Redesigning a nanobody against a DUF2750 protein

The target is a DUF2750 domain-containing protein from a Myxococcales bacterium: MHPDKFRNILAFDAPGRYDYFVRKVCDFEAIWGLYKEGWATGMTEHQASAIPVWPEREFAACCATGEWDGFTPKAIALHDFLDSWLPGATAEGRAFAIFPTPSEKAVTVESDRLLSDLRSEMASYT

The starting nanobody, numbered sequentially along its chain, is: QVQLQESGGGLVQAGGSLRLSCAVSGSTLSDFRMGWYRQAPGKQREFVASINTEGSTKYRDSVKGRFTISRDNAKNTVYLQMNSLKPEDTAVYYCNALRASRGSFVAGRDYWGQGTQVTVSS

A model of the two together, with the target as the first chain:
């Protein structure tokens, strides 16, 4: 990834990073998480459990600090995300934290809203 | 290293009660949002109850009023009191811990126990 791309995209605010995520995971057909003997999780400011996810490996990797020290980026195929992760997160009462950065909070979203936005993106280019 | 050990599962008749315990070692319980999850054969693991670092609780609708989560920070133990048990409550029950971050960016990691079997006979 070009250093200018990396810097410019990280400068987006949380809604901008959300929009970037939706476009890029539909394009790349992959979602990135952080993994170390289990998937990284986080807590929303309302103390709800959330799963952090990123559109690209390098954005996940730069967050592998602090509580996530030693985690490594791991890809999730888009079809597995839609078919297993979204329903599983609903069953476990977890939200998704979309594209957090080391210094800024992410948009948090429930599975049904995220599924709707992903499907809308996929359909808009028919 | 944080470890969670569940106990208190078993076989019980419908309408009966069980108390599950989760002993936390390797860290201080007061730093964690704690939860109970369950998984029946062939189904996805599902949320049952949680208690945050401030003592506020949440429950799955189907167990609300029957189950009570509590924490004893002095004993480093979390409990799930399960009353009025139904066959539908049959599952492996897992203790879960999520460490709360102190900053505005709330990163954490999940810790899981090995699970304890609860079987409710009709």
């Amino acid at each position: 990834m070009h250093p200018d791309k990396f810097r410019n995209i990280l400068a987006f605010d949380a809604p901008g990073r959300y929009d970037y995520f939706v476009r890029k995971v539909c394009d790349f057909e992959a979602i990135w998480g952080l993994y170390k003997e289990g998937w990284a999780t986080g807590m929303t400011e309302h103390q709800a459990s959330a799963i952090p996810v990123w559109p690209e490996r390098e954005f996940a990797a730069c967050c592998a600090t602090g509580e996530w020290d030693g985690f490594t980026p791991k890809a999730i195929a888009l079809h597995d995300f839609l078919d297993s992760w979204l329903p599983g997160a609903t069953a476990e009462g977890r939200a998704f934290a979309i594209f957090p950065t080391p210094s800024e909070k992410a948009v948090t979203v429930e599975s049904d809203r995220l599924l709707s936005d992903l499907r809308s993106e996929m359909a808009s280019y028919t | 290293q944080v470890q969670l050990q569940e106990s208190g599962g078993g076989l019980v008749q419908a309408g009966g009660s069980l108390r599950l315990s989760c002993a936390v070692s390797g860290s201080t319980l007061s730093d964690f949002r704690m939860g109970w999850y369950r998984q029946a054969p062939g189904k996805q693991r599902e949320f049952v109850a949680s208690i945050n670092t401030e003592g506020s609780t949440k429950y799955r609708d189907s167990v609300k009023g029957r189950f009570t989560i509590s924490r004893d920070n002095a004993k480093n133990t979390v409990y799930l009191q399960m009353n009025s048990l139904k066959p539908e409550d049959t599952a492996v029950y897992y203790c879960n811990a999520l460490r709360a971050s102190r900053g505005s960016f709330v990163a954490g990691r999940d810790y899981w126990g090995q699970g304890t079997q609860v079987t409710v006979s009709s």

All structures and binding outcomes here are computed predictions, not laboratory observations.

Round 1. The binder's CDR3 loop changes from L to M at position 98 and from A to P at position 107. L98 rests against target T41, M43 and S49, and A107 against target W68. Does this variant bind less or more avidly than the starting design? Prediction: more avidly, so it becomes the incumbent, the design that later changes build on. M98 meets target G42, M43 and S49, while P107 stays on target W68. Binder Q44 reaches target G88, and binder R33 loses its hydrogen bond to the backbone of target Q47. A flexible methionine may fit better, or proline may steady the loop, but their effects cannot be separated.

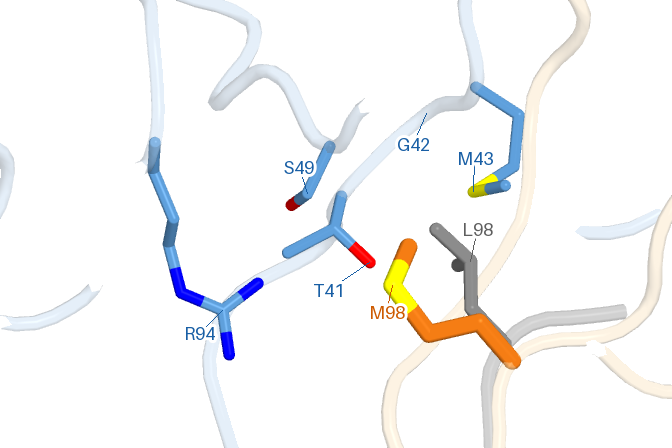
L to M at position 98, with the old side chain gray, the new one orange, and target T41, G42, M43, S49 and R94 blue. Throughout, dashed lines are the polar contacts of just the one model drawn; only those that persist from model to model count as bonds in the text.

Round 2. CDR1 changes from R to A at position 33, where the arginine lies against target M43. Would this variant lose grip on the target? Prediction: yes, its grip loosens, and the incumbent stays. A33 only grazes target M43, and binder Q44 shifts from target G88 to P87. Alanine is probably too short to cover the methionine as arginine's long stem does.

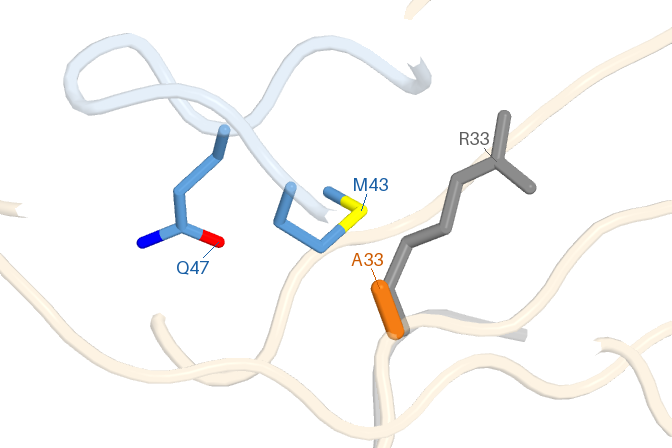
R to A at position 33, with target M43 and Q47.

Round 3. The same arginine, resting on target M43, is replaced by an acid. Is R to E at position 33 good or bad for binding? Prediction: very bad, and R33 is retained. The variant cannot be placed reliably on the target, so its contacts are unknown. Reversing the charge may be costly against a site rich in glutamates.

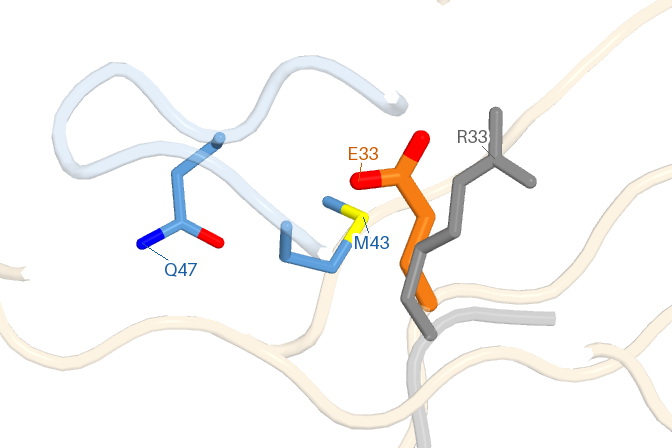
R to E at position 33, with target M43 and Q47.

Round 4. CDR3 changes from R to G at position 102, where the arginine has no lasting contact with the target. Can you tell whether this variant binds less or more avidly than the incumbent? Prediction: more avidly, and G102 is carried forward. Glycine makes no lasting contact either, so contacts do not explain the gain. It may let the loop turn more easily.

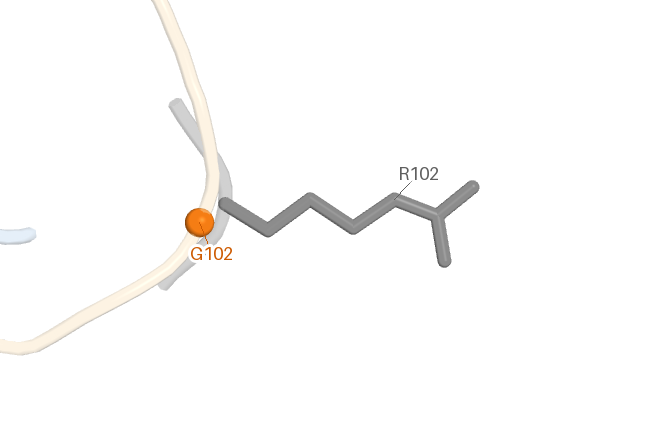
R to G at position 102, with no target residue near enough to draw.

Round 5. The change is G to V at position 108, whose backbone forms hydrogen bonds with target W68 and the backbone of target T41. Would the binder's grip weaken? Prediction: yes, greatly, and the incumbent stands. V108 keeps those bonds, adds another to target T41 and presses against target T41, G42 and M43. However, binder R33 and F105 both lose their packing against target M43. The branched, nonpolar side chain may win its contacts by displacing more useful ones.

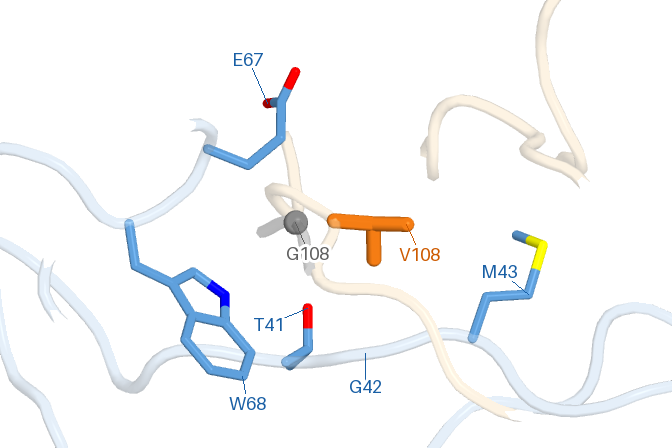
G to V at position 108, with target T41, G42, M43, E67 and W68.

Round 6. With G102 now in place, binder R33 still leans on target M43. Good or bad for binding in this setting: R to A at position 33? Prediction: bad, so the arginine stays. A33 merely brushes target M43 and Q47, which again suggests that the shorter side chain gives up useful packing in this design.

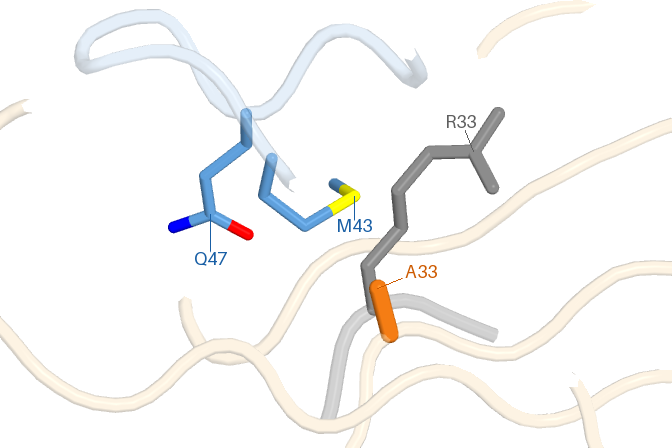
R to A at position 33, beside target M43 and Q47.

Round 7. CDR3 changes from D to Y at position 110. The aspartate makes a hydrogen bond to target T41 and a salt bridge with target R94. Is binding less or more avid? Prediction: far less avid, and D110 remains. No dependable bound structure emerges. Tyrosine is bulky and uncharged, so it probably suits this spot poorly and cannot replace the charge pairing.

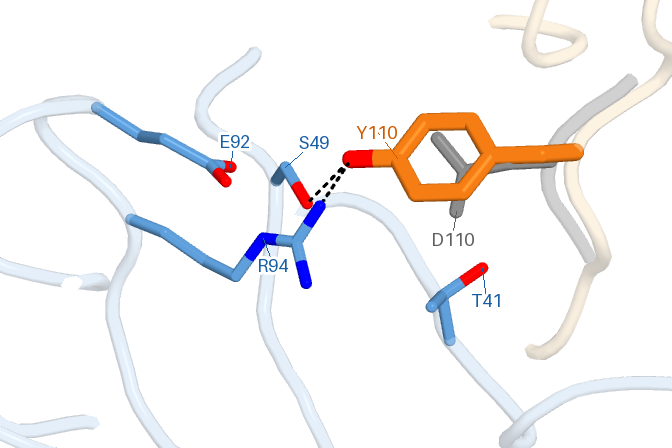
D to Y at position 110, with target T41, S49, E92 and R94.

Round 8. CDR3 changes from F to W at position 105, where the phenylalanine nestles among target G42, M43, P52, W68 and A97. Would this loosen the binder's hold? Prediction: no, the hold tightens, and W105 joins the incumbent. Tryptophan gives up target P52, keeps the other partners and adds target T44 and A50. Binder R109 gains hydrogen bonds to the backbone of target K36 and E37, while binder S104 loses its backbone bond to target E45 and its packing against target K105. The larger ring plausibly fills this mostly nonpolar patch better.

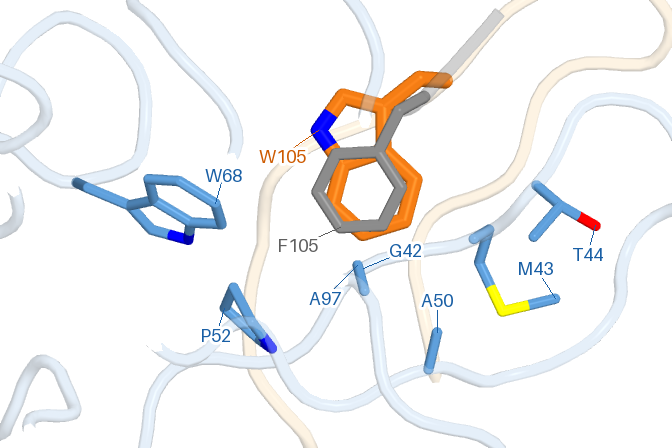
F to W at position 105, with target G42, M43, T44, A50, P52, W68 and A97.

Round 9. In CDR3, S101 lightly touches target T44, E45 and Q47. Is S to K at position 101 good or bad for binding? Prediction: good, and the lysine is kept. K101 has no persistent partner on the target, so the contacts leave this unexplained. Longer-range attraction to acidic residues such as target E45 is one possibility.

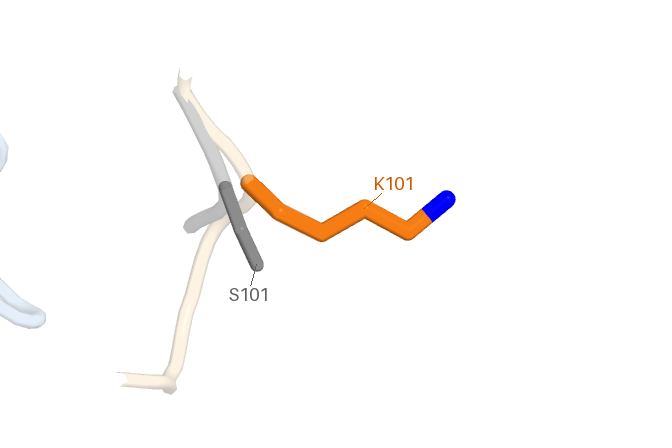
S to K at position 101, with no target residue close enough to show.

Round 10. CDR3 changes from G to Y at position 103 and from G to E at position 108. G103 skims target E45, and the backbone of G108 bonds to target T41 and W68. Does the variant bind less or more avidly? Prediction: far less avidly, and neither change is adopted. Its position on the target is uncertain. Either larger side chain could distort the loop, and the new acid might be repelled by target E67, but neither change can be blamed alone.

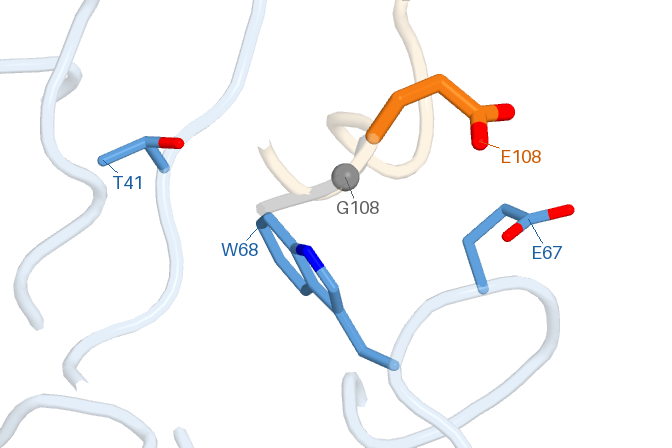
G to E at position 108, with target T41, E67 and W68.

Round 11. The changes are S to T at position 104, P to Q at position 107 and G to T at position 108. S104 brushes target M43, T44 and E45, P107 rests on target W68, and G108 bonds through its backbone to target T41 and W68. Would this variant lose grip? Prediction: no, its grip tightens, and it becomes the incumbent. T104 keeps those light contacts and also grazes target K105, while Q107 stays on target W68. T108 preserves the backbone bonds and adds packing against target T41 and G42. Threonine resembles the unfavorable valine in shape, so its hydroxyl may suit this partly polar strand edge better, or the accompanying changes may make room. No single change can take the credit.

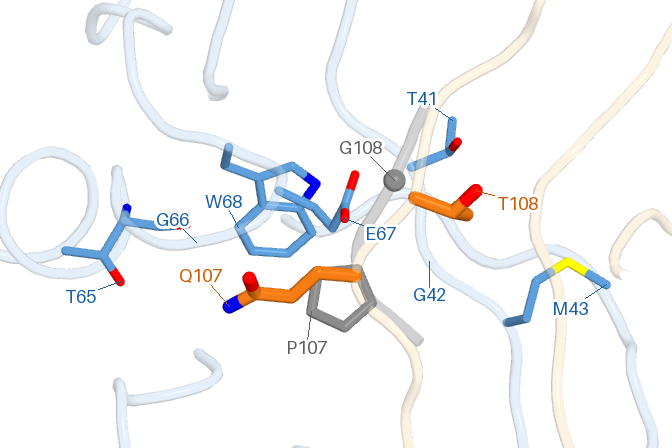
G to T at position 108 and P to Q at position 107, with target residues including T41, G42, M43 and W68.

Round 12. Binder Q107 lies against target W68. Good or bad for binding: Q to F at position 107? Prediction: very bad, so Q107 stays. F107 still meets target W68, and binder R33 gains a hydrogen bond to the backbone of target Q47. But binder T108 loses its packing against target T41, and binder R109 its bond to the backbone of target K36. The rigid, bulky ring may push the adjoining loop out of place.

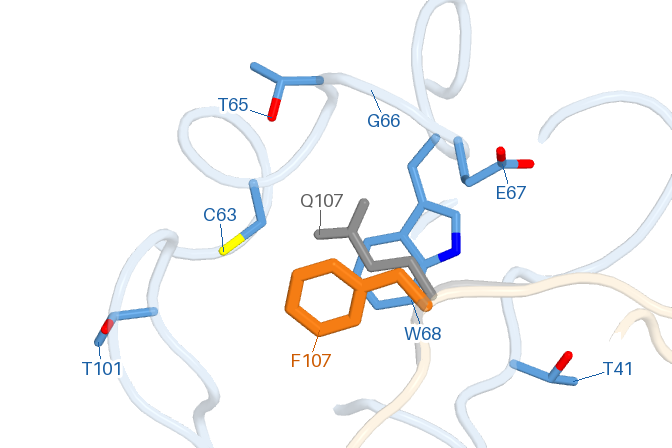
Q to F at position 107, with target residues including T41, C63, T65 and W68.

Round 13. The change is G to K at position 103, where the glycine now shares a backbone hydrogen bond with target E45. Would you expect less or more avid binding? Prediction: less avid, and the incumbent holds. K103 loses the bond and makes only glancing contact with target E45, despite their opposite charges. Glycine may permit a backbone shape that lysine adopts less readily.

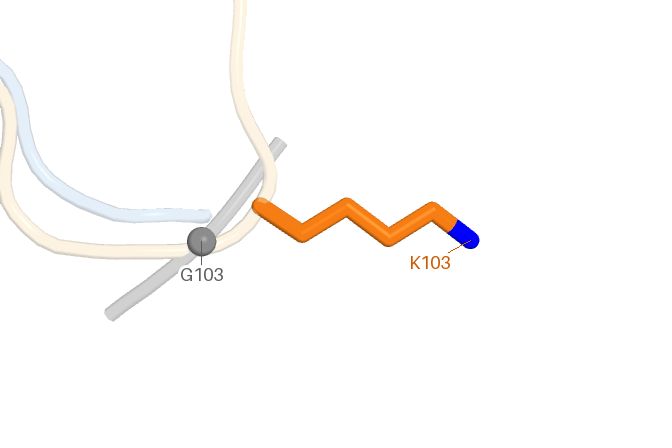
G to K at position 103, with no target residue near enough to appear.

Round 14. The change is R to A at position 33, now alongside a further altered CDR3, with the arginine still against target M43. Would the binder lose grip? Prediction: no, its grip stays about the same, and the incumbent keeps R33. A33 grazes target M43 and Q47 just as in round 6, so these contacts do not explain the different outcome. Perhaps the revised CDR3 makes arginine's packing less necessary.

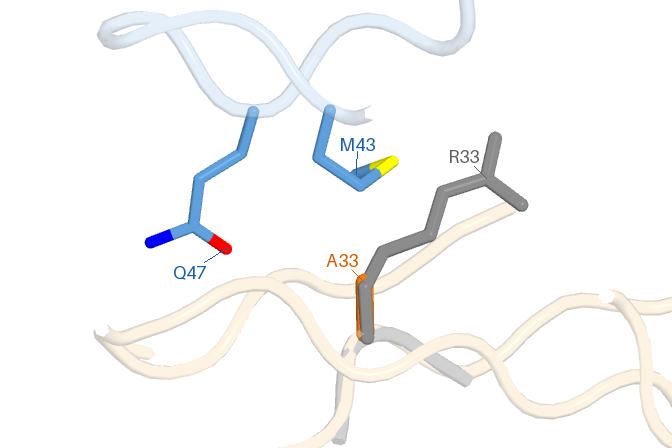
R to A at position 33, shown with target M43 and Q47.

Round 15. At the base of CDR3, N96 makes only faint contact with target R94. Is N to Y at position 96 good or bad for binding? Prediction: very bad, and the change is dropped. There is no trustworthy arrangement of the complex to inspect. The large ring might disturb the loop's base or crowd the salt bridge between binder D110 and target R94.

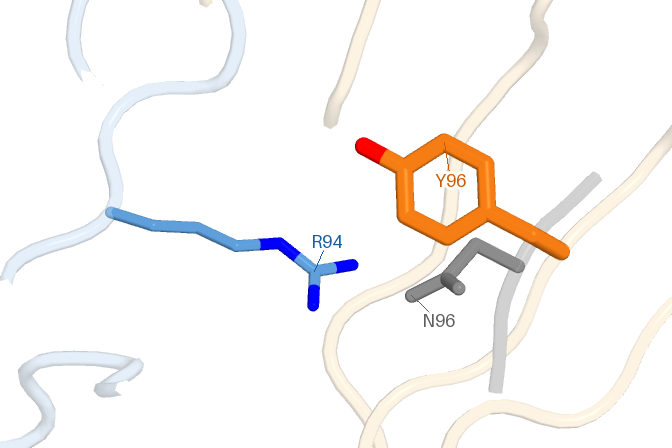
N to Y at position 96, with target R94.

Round 16. CDR2 changes from N to D at position 52 and from T to P at position 53, and CDR3 from A to L at position 100. Each old residue lies against target Q47, with T53 also hydrogen bonding to it and A100 also touching target M43. Does this variant bind less or more avidly? Prediction: far less avidly, leaving the incumbent in place. D52 scarcely reaches target Q47, P53 has no stable contact, and L100 keeps only target M43. Binder M98 loses target T41, although binder R33 gains a bond to the backbone of target Q47. The loss of other contacts around that glutamine is a likely cause, and proline cannot donate a hydrogen bond, but the changes are not tested separately.

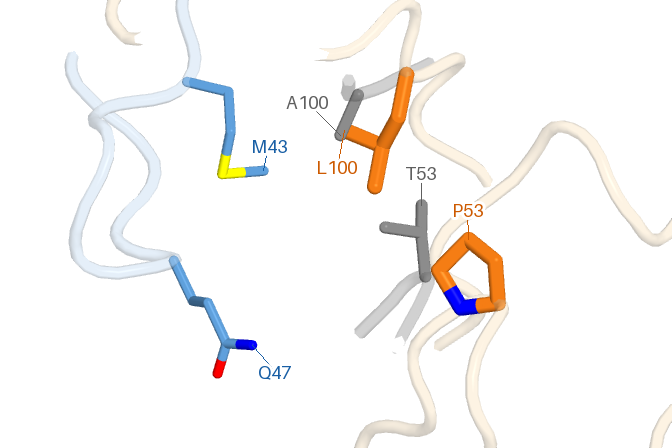
A to L at position 100 and T to P at position 53, with target M43 and Q47.

Round 17. The changes are M to H at position 98, W to V at position 105 and Q to K at position 107. M98 touches target T41, M43 and S49; W105 touches target G42, M43, A50, W68 and A97; and Q107 touches target W68. Would the grip loosen? Prediction: yes, greatly, and none of the changes is kept. H98 has the same partners, but V105 reaches only target M43 and T44. K107 stays on target W68 and adds hydrogen bonds to target T65 and the backbone of target C63. Binder R33 bonds to the backbone of target Q47, while binder A100 loses target M43. Lost aromatic packing may outweigh the new bonds, though any of the changes could contribute.

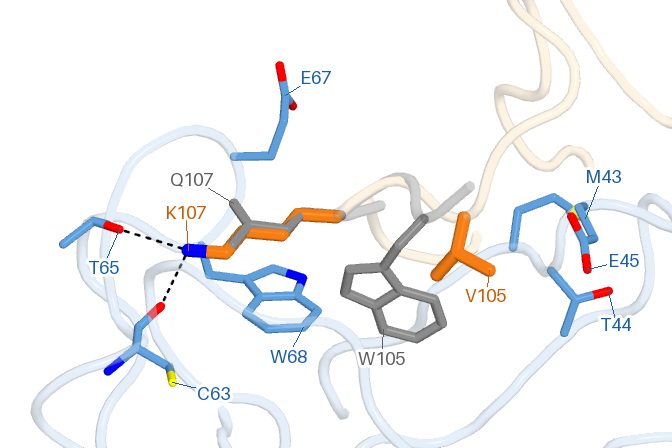
W to V at position 105 and Q to K at position 107, with target residues including M43, T44, C63, T65 and W68.

The best design overall comes from round 11. It has a confidently modelled interface and is predicted to bind far better than the starting nanobody: QVQLQESGGGLVQAGGSLRLSCAVSGSTLSDFRMGWYRQAPGKQREFVASINTEGSTKYRDSVKGRFTISRDNAKNTVYLQMNSLKPEDTAVYYCNAMRAKGGTWVQTRDYWGQGTQVTVSS

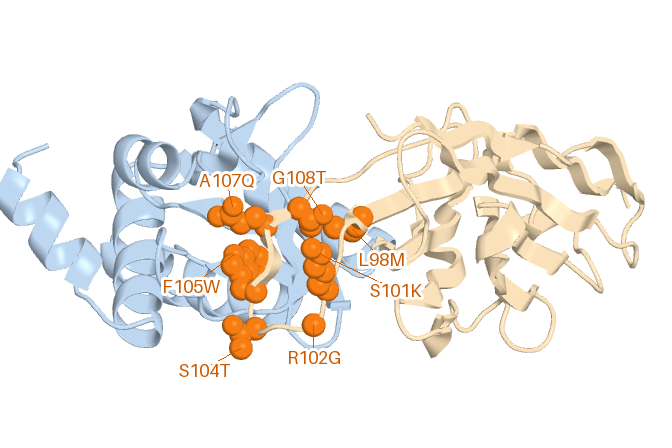
The final complex, with the target pale blue, the binder pale orange and the side chains that differ from the start as orange spheres.

The predictions favor a CDR3 that runs along the target's strand and adjoining loop, with backbone hydrogen bonds from binder positions 103, 106 and 108 to target E45, M43 and T41, respectively. They favor a large aromatic at 105, with tryptophan ahead of phenylalanine, and aspartate at 110 to pair with target R94. Binder M98 and A100 cover target M43, the polar N52 and T53 hold target Q47, and R109 reaches target K36 and F71. Framework Y37, R45, E46 and F47 engage target A91 and E92, although no round tests them.

The best predicted loop also has lysine at 101, glycines at 102 and 103, and the combination of T104, Q107 and T108. Binder R33 helps in earlier designs and appears dispensable later. The predictions argue against glutamate at 33, lysine at 103, valine at 108 and bulky aromatics at 96, 107 or 110. They also disfavor combinations that strip contacts from target Q47 or from the patch beneath binder W105, even when new hydrogen bonds form elsewhere.